Engineer: The target is an ATP synthase F1 complex delta/epsilon subunit N-terminal domain-containing protein, possibly just one domain of it: MHLEIVTPEASLVSGEVESVTVPGANGPFQMLNNHAAIVSTLVKGEVKFLGNPSIAEGYENKLSKDKDGKWVMEINSGTVQMADNKIIVLAD

The starting design is a 63-residue minibinder: SMELMRLIREYKRTVVEAAGNQGVPESSPEYEEKPRKLPENLKRLNEIFEQILQVKREIAANQ

Backbone model:
């Protein structure tokens, strides 16, 4: 599935991923391929994704990897939409 | 920059509206309306997102 992570300052992440976990208001939730359409607000927490998408040059220090090989990015707030195997995260 | 922030605010407002449409119980009179509203909301969100990307491209091209 395709992931886009965008902030007001930059388009940070773009490319293919196997999973995405986002900090929903009722706790973290994971999206996999063929997940039903969803739209949600996000709270302060971590966005995690598994894959090797493109990361904007000069922004690699905003992301880390956990012990499971997932990319991790902290956000203060944001939104997520998932439809048609495409995930858009607008992060703050 | 003012246009970008306006589009971001509109996108976020549309998300809040769309998210409210997802939680309607099956026993509610509004249940049959919810599936129709989500596709319309997703279409609007995609339109706003494309405008956000276009404004960001214009900013990058100018400086």
């Amino acid at each position: 599935m395709h992931l886009e992570i965008v902030t007001p300052e930059a388009s940070l992440v773009s490319g293919e991923v196997e999973s995405v976990t986002v900090p929903g208001a009722n706790g973290p939730f994971q999206m996999l391929n063929n997940h039903a359409a969803i739209v949600s607000t996000l709270v302060k927490g971590e966005v995690k994704f598994l894959g090797n998408p493109s990361i904007a040059e000069g922004y690699e220090n905003k992301l880390s990897k956990d012990k499971d090989g997932k990319w991790v990015m902290e956000i203060n707030s944001g939104t997520v939409q998932m439809a048609d195997n495409k995930i858009i995260v607008l992060a703050d | 920059s003012m246009e970008l922030m306006r589009l971001i605010r509109e996108y976020k407002r549309t998300v809040v509206e769309a998210a409210g449409n997802q939680g309607v119980p099956e026993s509610s009179p509004e249940y049959e309306e919810k599936p129709r509203k989500l596709p319309e909301n997703l279409k609007r969100l995609n339109e706003i997102f494309e405008q956000i990307l276009q404004v960001k491209r214009e900013i990058a091209a100018n400086q």

Where do they meet?

Analyst: Two binder helices lie against the target's strands and neighbouring loops. Helix 1 reaches target Pro8, Val39, Ser40, Thr79, Gln81, Leu90 and Asp92, while helix 2 extends from target Val39 across Gln81 and Ile88 to Val6 and Ala10. All structures and binding outcomes here are computed predictions, with nothing measured in an assay.

Engineer: Gain, loss or no change from Ala19→Phe in the binder?

Analyst: A large predicted loss. Ala19, on helix 1, only grazes target Val39 and Ser40, and with phenylalanine no reliable binding arrangement emerges. There is probably too little room for a ring.

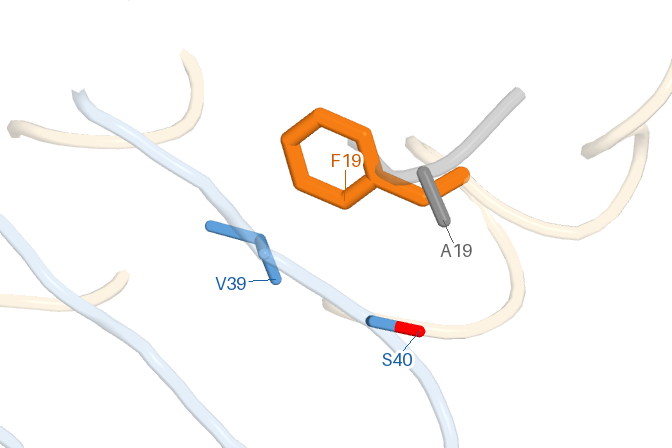
Ala19→Phe beside target Val39 and Ser40, with the old side chain gray, the new one orange and target residues blue. Here and below, any dashes link polar atoms that lie close in one sampled model; a bond that most other predictions lack is treated as absent in the text.

Engineer: Characterise the binding outcome of Gln22→Leu + Phe49→Tyr.

Analyst: Essentially unchanged predicted binding, so the starting sequence remains the best design so far. In the binder's loop, Leu22 still rests on target Ile38 and Val39 but loses glutamine's hydrogen bond to the Val39 backbone. On helix 2, Tyr49 keeps phenylalanine's packing against target Val6 and Ile88, and also touches and hydrogen-bonds to Glu4. The effects may cancel, or both may be small.

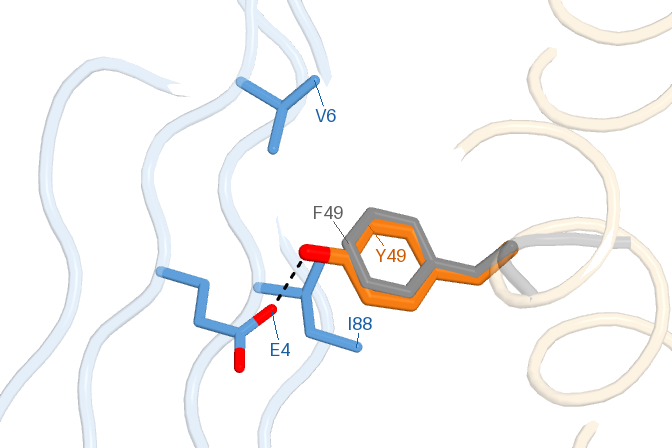
Phe49→Tyr with target Glu4, Val6 and Ile88.

Engineer: I'm thinking about Lys12→Arg. Worth it?

Analyst: Not for binding; little change is expected. Either residue on helix 1 forms a salt bridge with target Asp92. Arginine also leans on target Thr79, to no evident benefit, so lysine stays.

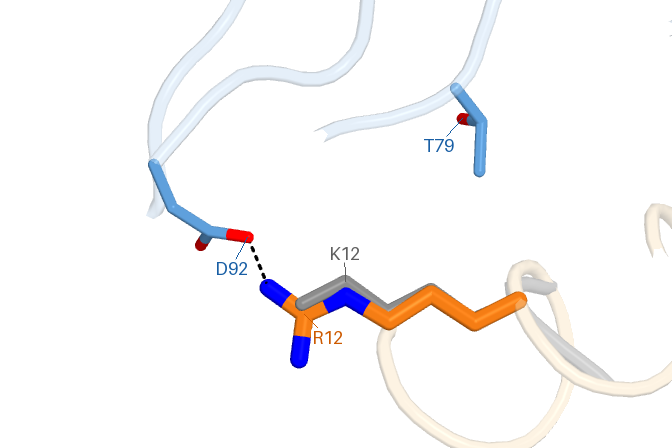
Lys12→Arg with target Thr79 and Asp92.

Engineer: After Gln22→Asp + Phe49→Val, does the binder bind more or less avidly?

Analyst: Much less avidly, by prediction, and its placement becomes uncertain. Valine probably cannot span target Val6 and Ile88 as the ring does, while aspartate puts a charge beside greasy target Ile38 and Val39. Either could be responsible.

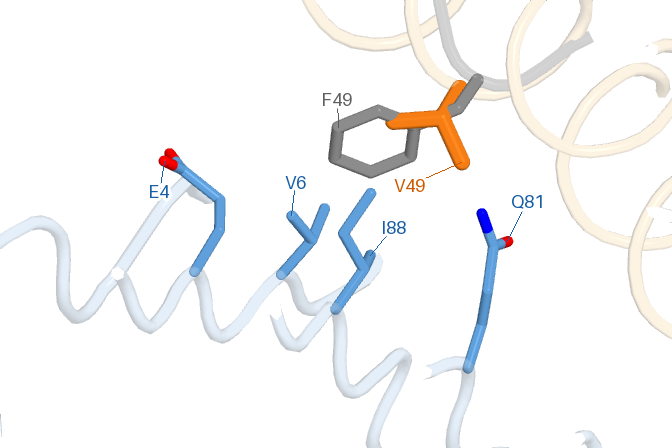
Phe49→Val with target Glu4, Val6, Gln81 and Ile88.

Engineer: Gain, loss or no change from Leu45→Lys + Phe49→Leu?

Analyst: A steep predicted loss, with no dependable complex. Leu45 on helix 2 normally packs against target Val39, where a charge may be unwelcome. Leu49 stays hydrophobic but gives up the broad aromatic face. Their effects can't be separated.

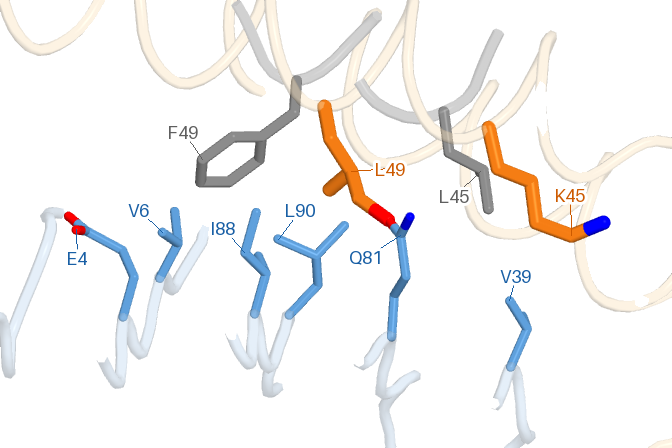
Leu45→Lys + Phe49→Leu with target Val6, Val39, Gln81 and Ile88.

Engineer: Characterise the outcome of Tyr11→Arg + Leu53→Phe.

Analyst: Severely impaired binding is predicted, without a settled docking position. Tyr11 on helix 1 both hydrogen-bonds to target Gln81 and packs against Leu90, a dual job that flexible, charged arginine may do poorly. Leu53 on helix 2 only brushes target Ser11, though enlarging it could also hurt.

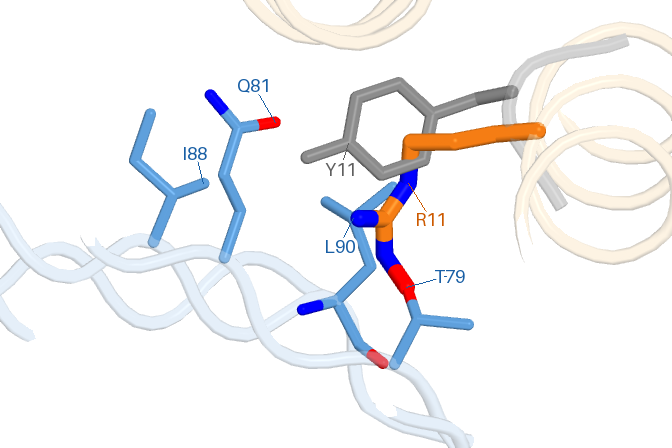
Tyr11→Arg with target Thr79, Gln81, Ile88 and Leu90.

Engineer: Is Tyr11→Asp + Leu42→Glu worth it?

Analyst: Probably not; predicted binding falls sharply and the binder finds no convincing seat. Leu42 on helix 2 ordinarily covers target Val39, Gln81 and Ala83. Replacing it and the tyrosine with acids would plausibly trade good packing for the cost of burying charges.

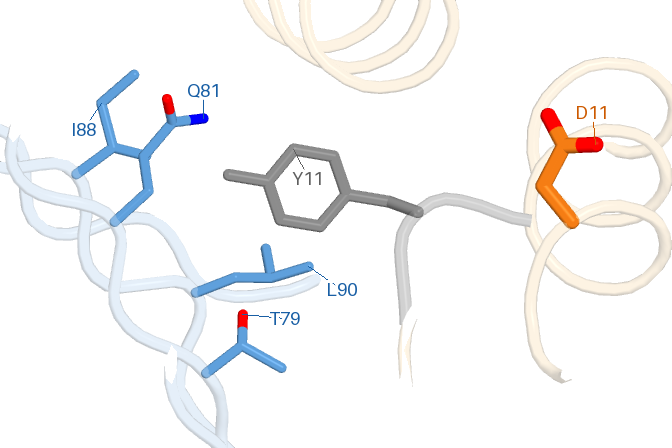
Tyr11→Asp, laid onto the earlier design's pose, with target Gln81 and Leu90.

Engineer: After Leu4→Phe + Tyr11→Lys, is binding more or less avid?

Analyst: Far less avid in the prediction, with no trustworthy arrangement. Leu4 on helix 1 hardly meets target Pro8, so I suspect the missing tyrosine more. Every charged replacement at binder position 11 fares badly, although each comes with another mutation.

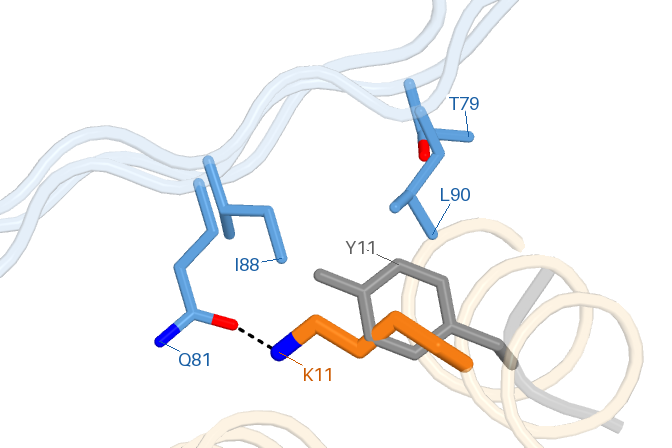
Tyr11→Lys with target Thr79, Gln81, Ile88 and Leu90.

Engineer: Gain, loss or no change from Ala18→Tyr + Leu38→Ile?

Analyst: A large computed loss. Ala18 on helix 1 sits snugly against target Val39, whereas tyrosine only skims it. On helix 2, Ile38 packs against target Ala37, which leucine merely grazes, but binder Gln22 loses its packing on target Ile38 and Val39. The bulky tyrosine may disturb this corner.

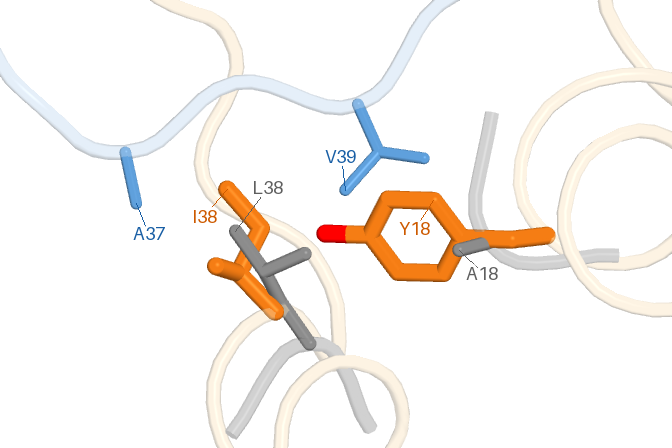
Ala18→Tyr + Leu38→Ile with target Ala37 and Val39.

Engineer: Characterise the outcome of Phe49→Thr.

Analyst: Greatly impaired predicted binding, with no secure placement. This mutation stands alone, so position 49 itself matters. A short, polar side chain presumably leaves target Val6 and Ile88 uncovered.

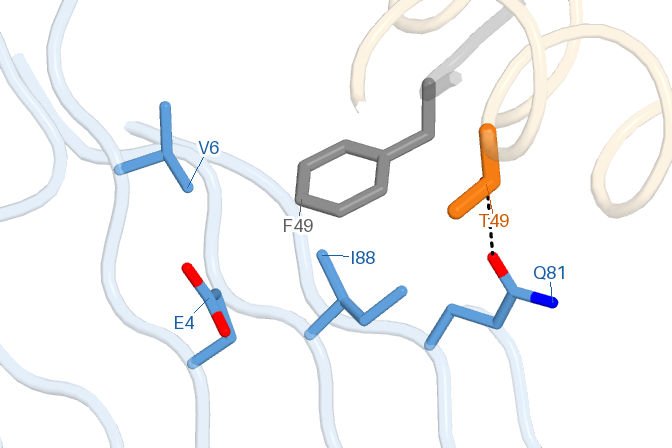
Phe49→Thr with target Glu4, Val6, Gln81 and Ile88.

Engineer: What about Val15→Gln + Phe49→Met? Worth it?

Analyst: Probably not; a major drop in binding is expected, and the binder shifts. Val15 on helix 1 nestles among target Val39, Ser40 and Thr79, whereas glutamine hydrogen-bonds to the target Gly78 backbone. Met49 leaves target Val6 for Thr79, Gln81 and Leu90, keeping Ile88. Binder Tyr11 switches its hydrogen bond from target Gln81 to Thr79, and the salt bridge to target Asp92 disappears. The new contacts apparently cannot replace the original fit.

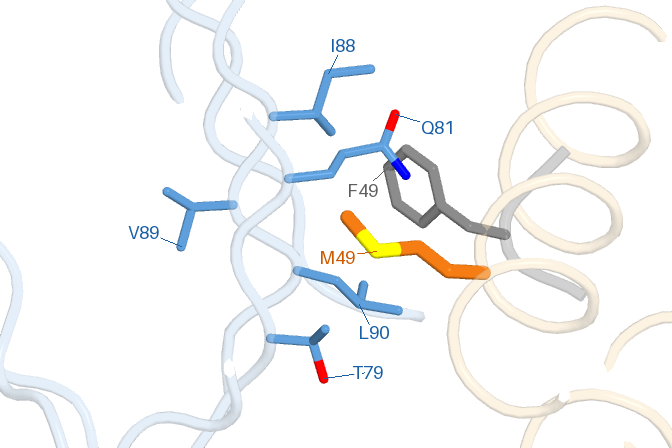
Phe49→Met, with the old binder laid onto the new pose, beside target Thr79, Gln81, Ile88 and Leu90.

Engineer: After Gln22→Tyr, does it bind more or less avidly?

Analyst: Apparently neither; predicted binding is about level, so glutamine stays. Tyr22 makes no lasting target contact, while binder Leu38 settles against target Ala37 and Val39. The loop's contacts seem dispensable, or that new packing compensates.

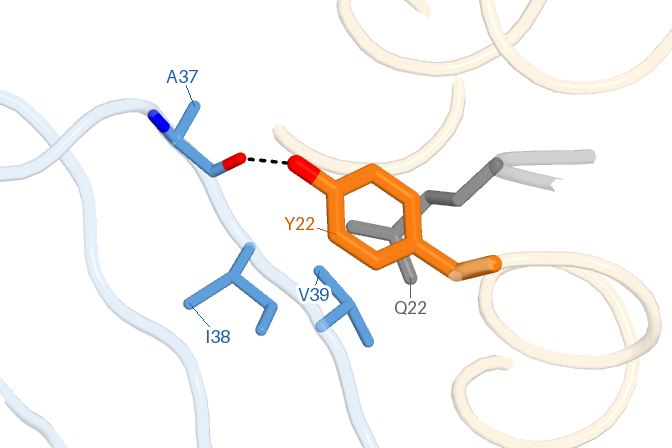
Gln22→Tyr with target Ala37, Ile38 and Val39.

Engineer: Gain, loss or no change from Val15→Met + Lys56→Asn?

Analyst: A heavy predicted loss, leaving the docking unresolved. Methionine may be too long for valine's niche. Lys56 on helix 2 lies along target Val6 and Ala10 and hydrogen-bonds to the backbone of Thr7 and Pro8, a reach that asparagine probably lacks.

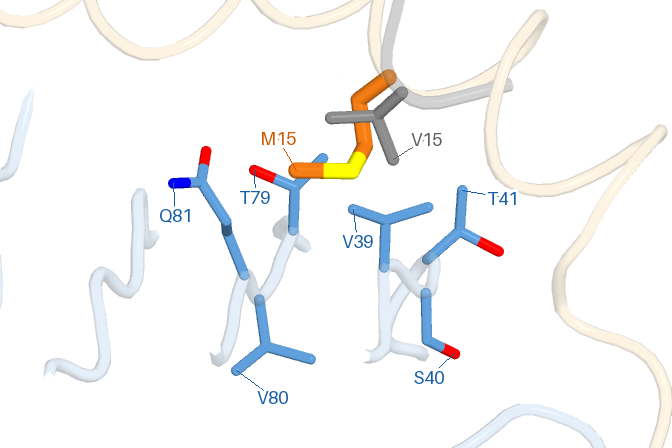
Val15→Met with target Val39, Ser40 and Thr79.

Engineer: Characterise the outcome of Leu4→Val + Leu45→His.

Analyst: Strongly impaired binding is predicted, again without a credible complex. Binder Leu4 is peripheral, so a polar ring replacing Leu45 against target Val39 is the likelier cause, though the pairing leaves that open.

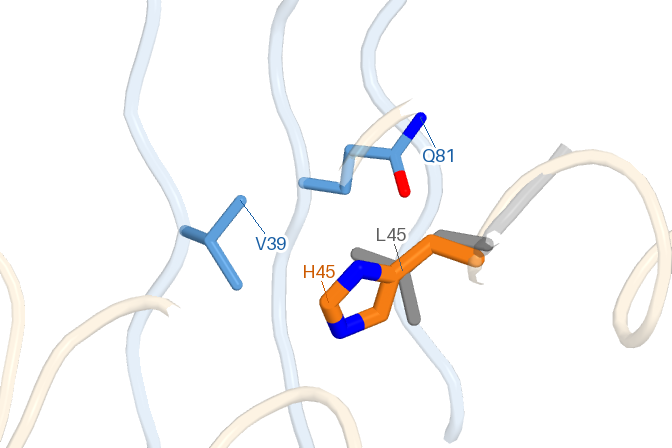
Leu45→His with target Val39 and Gln81.

Engineer: I'm considering Val15→Leu + Ala19→Leu. Worth it?

Analyst: Probably not; predicted binding falls a long way. Leu15 keeps target Val39 and Thr79 but loses Ser40, and Leu19 makes only glancing contacts. Binder Gln22 and Leu45 both stop packing on target Val39, despite a new hydrogen bond elsewhere from binder Asn46 to target Gln81. Extra bulk on helix 1 may prop the surfaces apart.

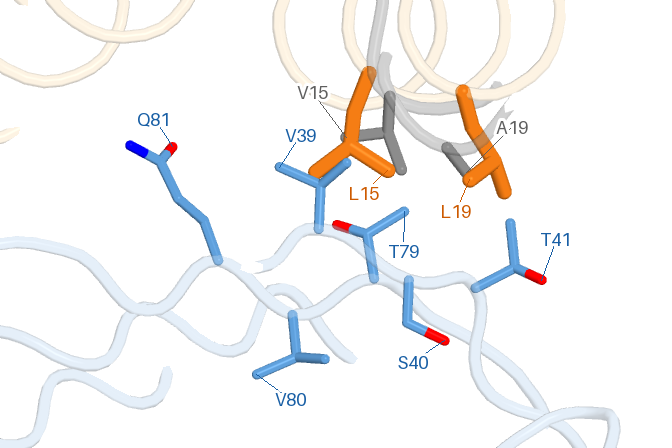
Val15→Leu + Ala19→Leu with target Val39, Ser40, Thr41 and Thr79.

Engineer: After Leu38→Phe + Pro39→Ala, is binding more or less avid?

Analyst: More avid, by prediction, and this candidate becomes the best design so far. Phe38 packs against target Ala37 and Val39, which leucine only brushes, although binder Gln22 stops packing on Val39. Binder position 39 has no steady target contact either way. The ring may cover the hydrophobic patch better, and removing proline may steady helix 2, so neither gets sole credit.

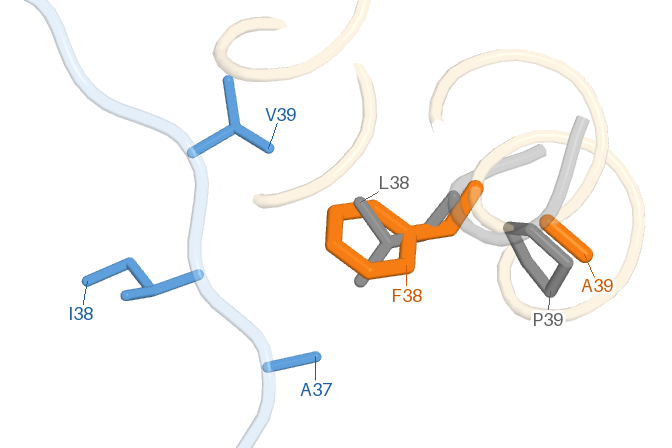
Leu38→Phe + Pro39→Ala with target Ala37, Ile38 and Val39.

Engineer: On that design, gain, loss or no change from Pro35→Thr?

Analyst: A predicted gain, and it is carried forward. Neither residue at this helix 2 position holds a target contact. Binder Leu45 moves from target Val39 to Gln81, and binder Leu42 leaves target Ala83. The contacts don't explain the gain; losing proline may let the helix sit differently.

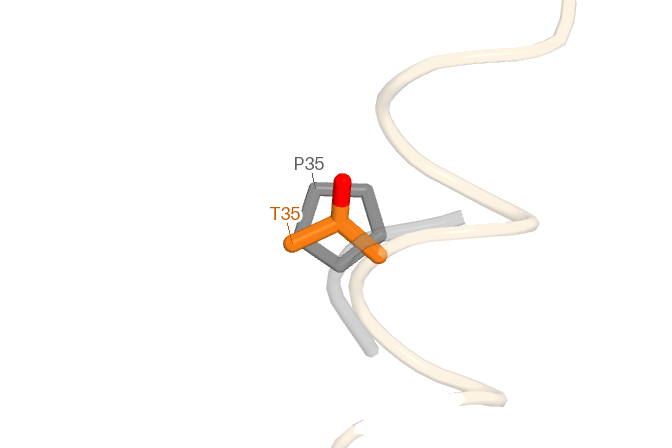
Pro35→Thr, with no target residue close enough to be drawn.

Engineer: Characterise the outcome of Phe49→Arg.

Analyst: Far weaker predicted binding than the best design so far. Phenylalanine here covers target Glu4, Val6 and Ile88; arginine retains only Ile88 and forms no salt bridge with Glu4. Binder Ile8 and Leu42 also lose their packing on target Pro8 and Gln81, respectively. Length apparently cannot substitute for an aromatic ring.

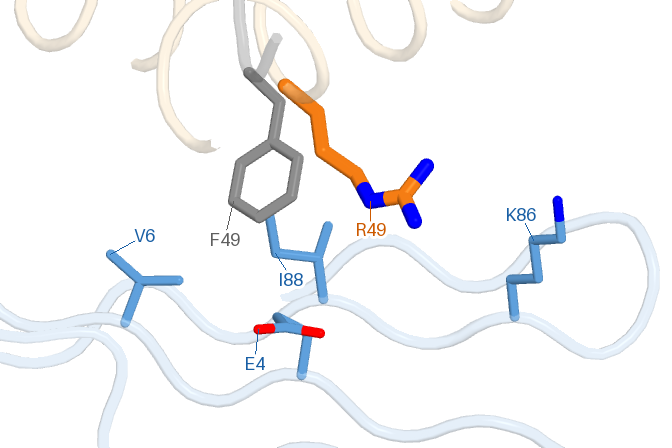
Phe49→Arg with target Glu4, Val6, Lys86 and Ile88.

Engineer: Is Leu4→His + Phe38→Tyr worth it?

Analyst: Probably not; binding is predicted to drop substantially. His4 gains packing and a backbone hydrogen bond at target Pro8, but Tyr38 only skims the target Ala37 and Val39 that phenylalanine covers, and binder Leu42 loses target Gln81. The added hydroxyl may suit that patch poorly, though histidine could contribute.

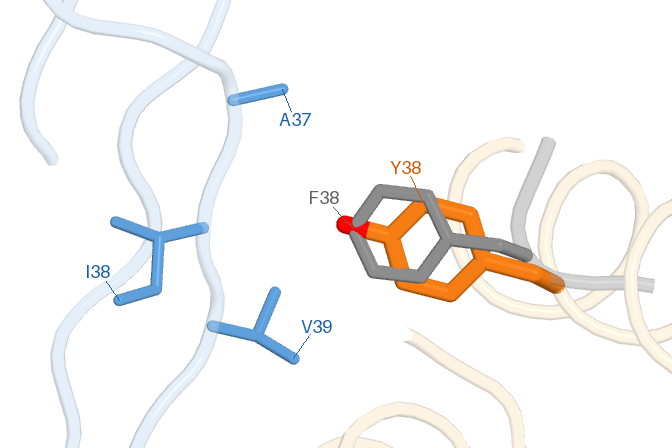
Phe38→Tyr with target Ala37, Ile38 and Val39.

Engineer: Which design comes out best overall?

Analyst: The one carrying Pro35→Thr + Leu38→Phe + Pro39→Ala, with a confidently modelled interface and far better predicted binding than the start: SMELMRLIREYKRTVVEAAGNQGVPESSPEYEEKTRKFAENLKRLNEIFEQILQVKREIAANQ

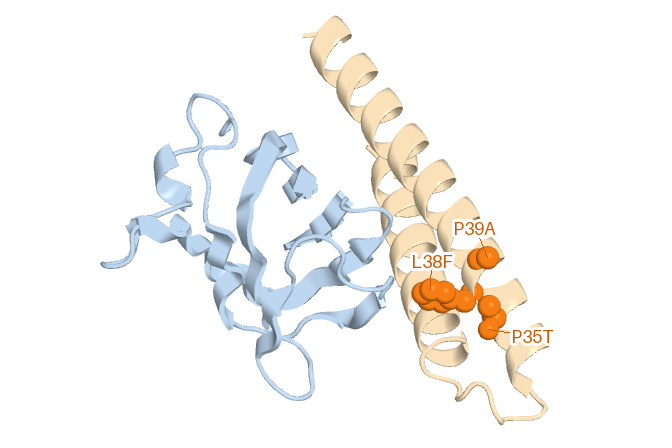
The final complex, with the target pale blue, the binder pale orange and side chains that differ from the start as orange spheres.

Engineer: So what does this target want from a binder?

Analyst: The predictions favor an aromatic ring at binder position 49, over target Val6 and Ile88; tyrosine appears tolerated, while threonine and arginine each cost heavily. They also favor Phe38 against target Ala37 and Val39, with Thr35 and Ala39 replacing the binder's helix 2 prolines.

On helix 1, they favor compact Val15, Ala18 and Ala19 near target Val39, Tyr11 bridging target Gln81 and Leu90, and lysine or arginine at position 12 for target Asp92. On helix 2, Leu42 and Leu45 pack against target Gln81, and Lys56 reaches the target backbone at Thr7 and Pro8. Much of that evidence comes from paired mutations, so individual contributions are uncertain.

Binder position 22 is fairly forgiving. The predictions argue against extra bulk at binder positions 15, 18 and 19, charge at 11, 42 and 45, and trading close hydrophobic packing for an extra hydrogen bond.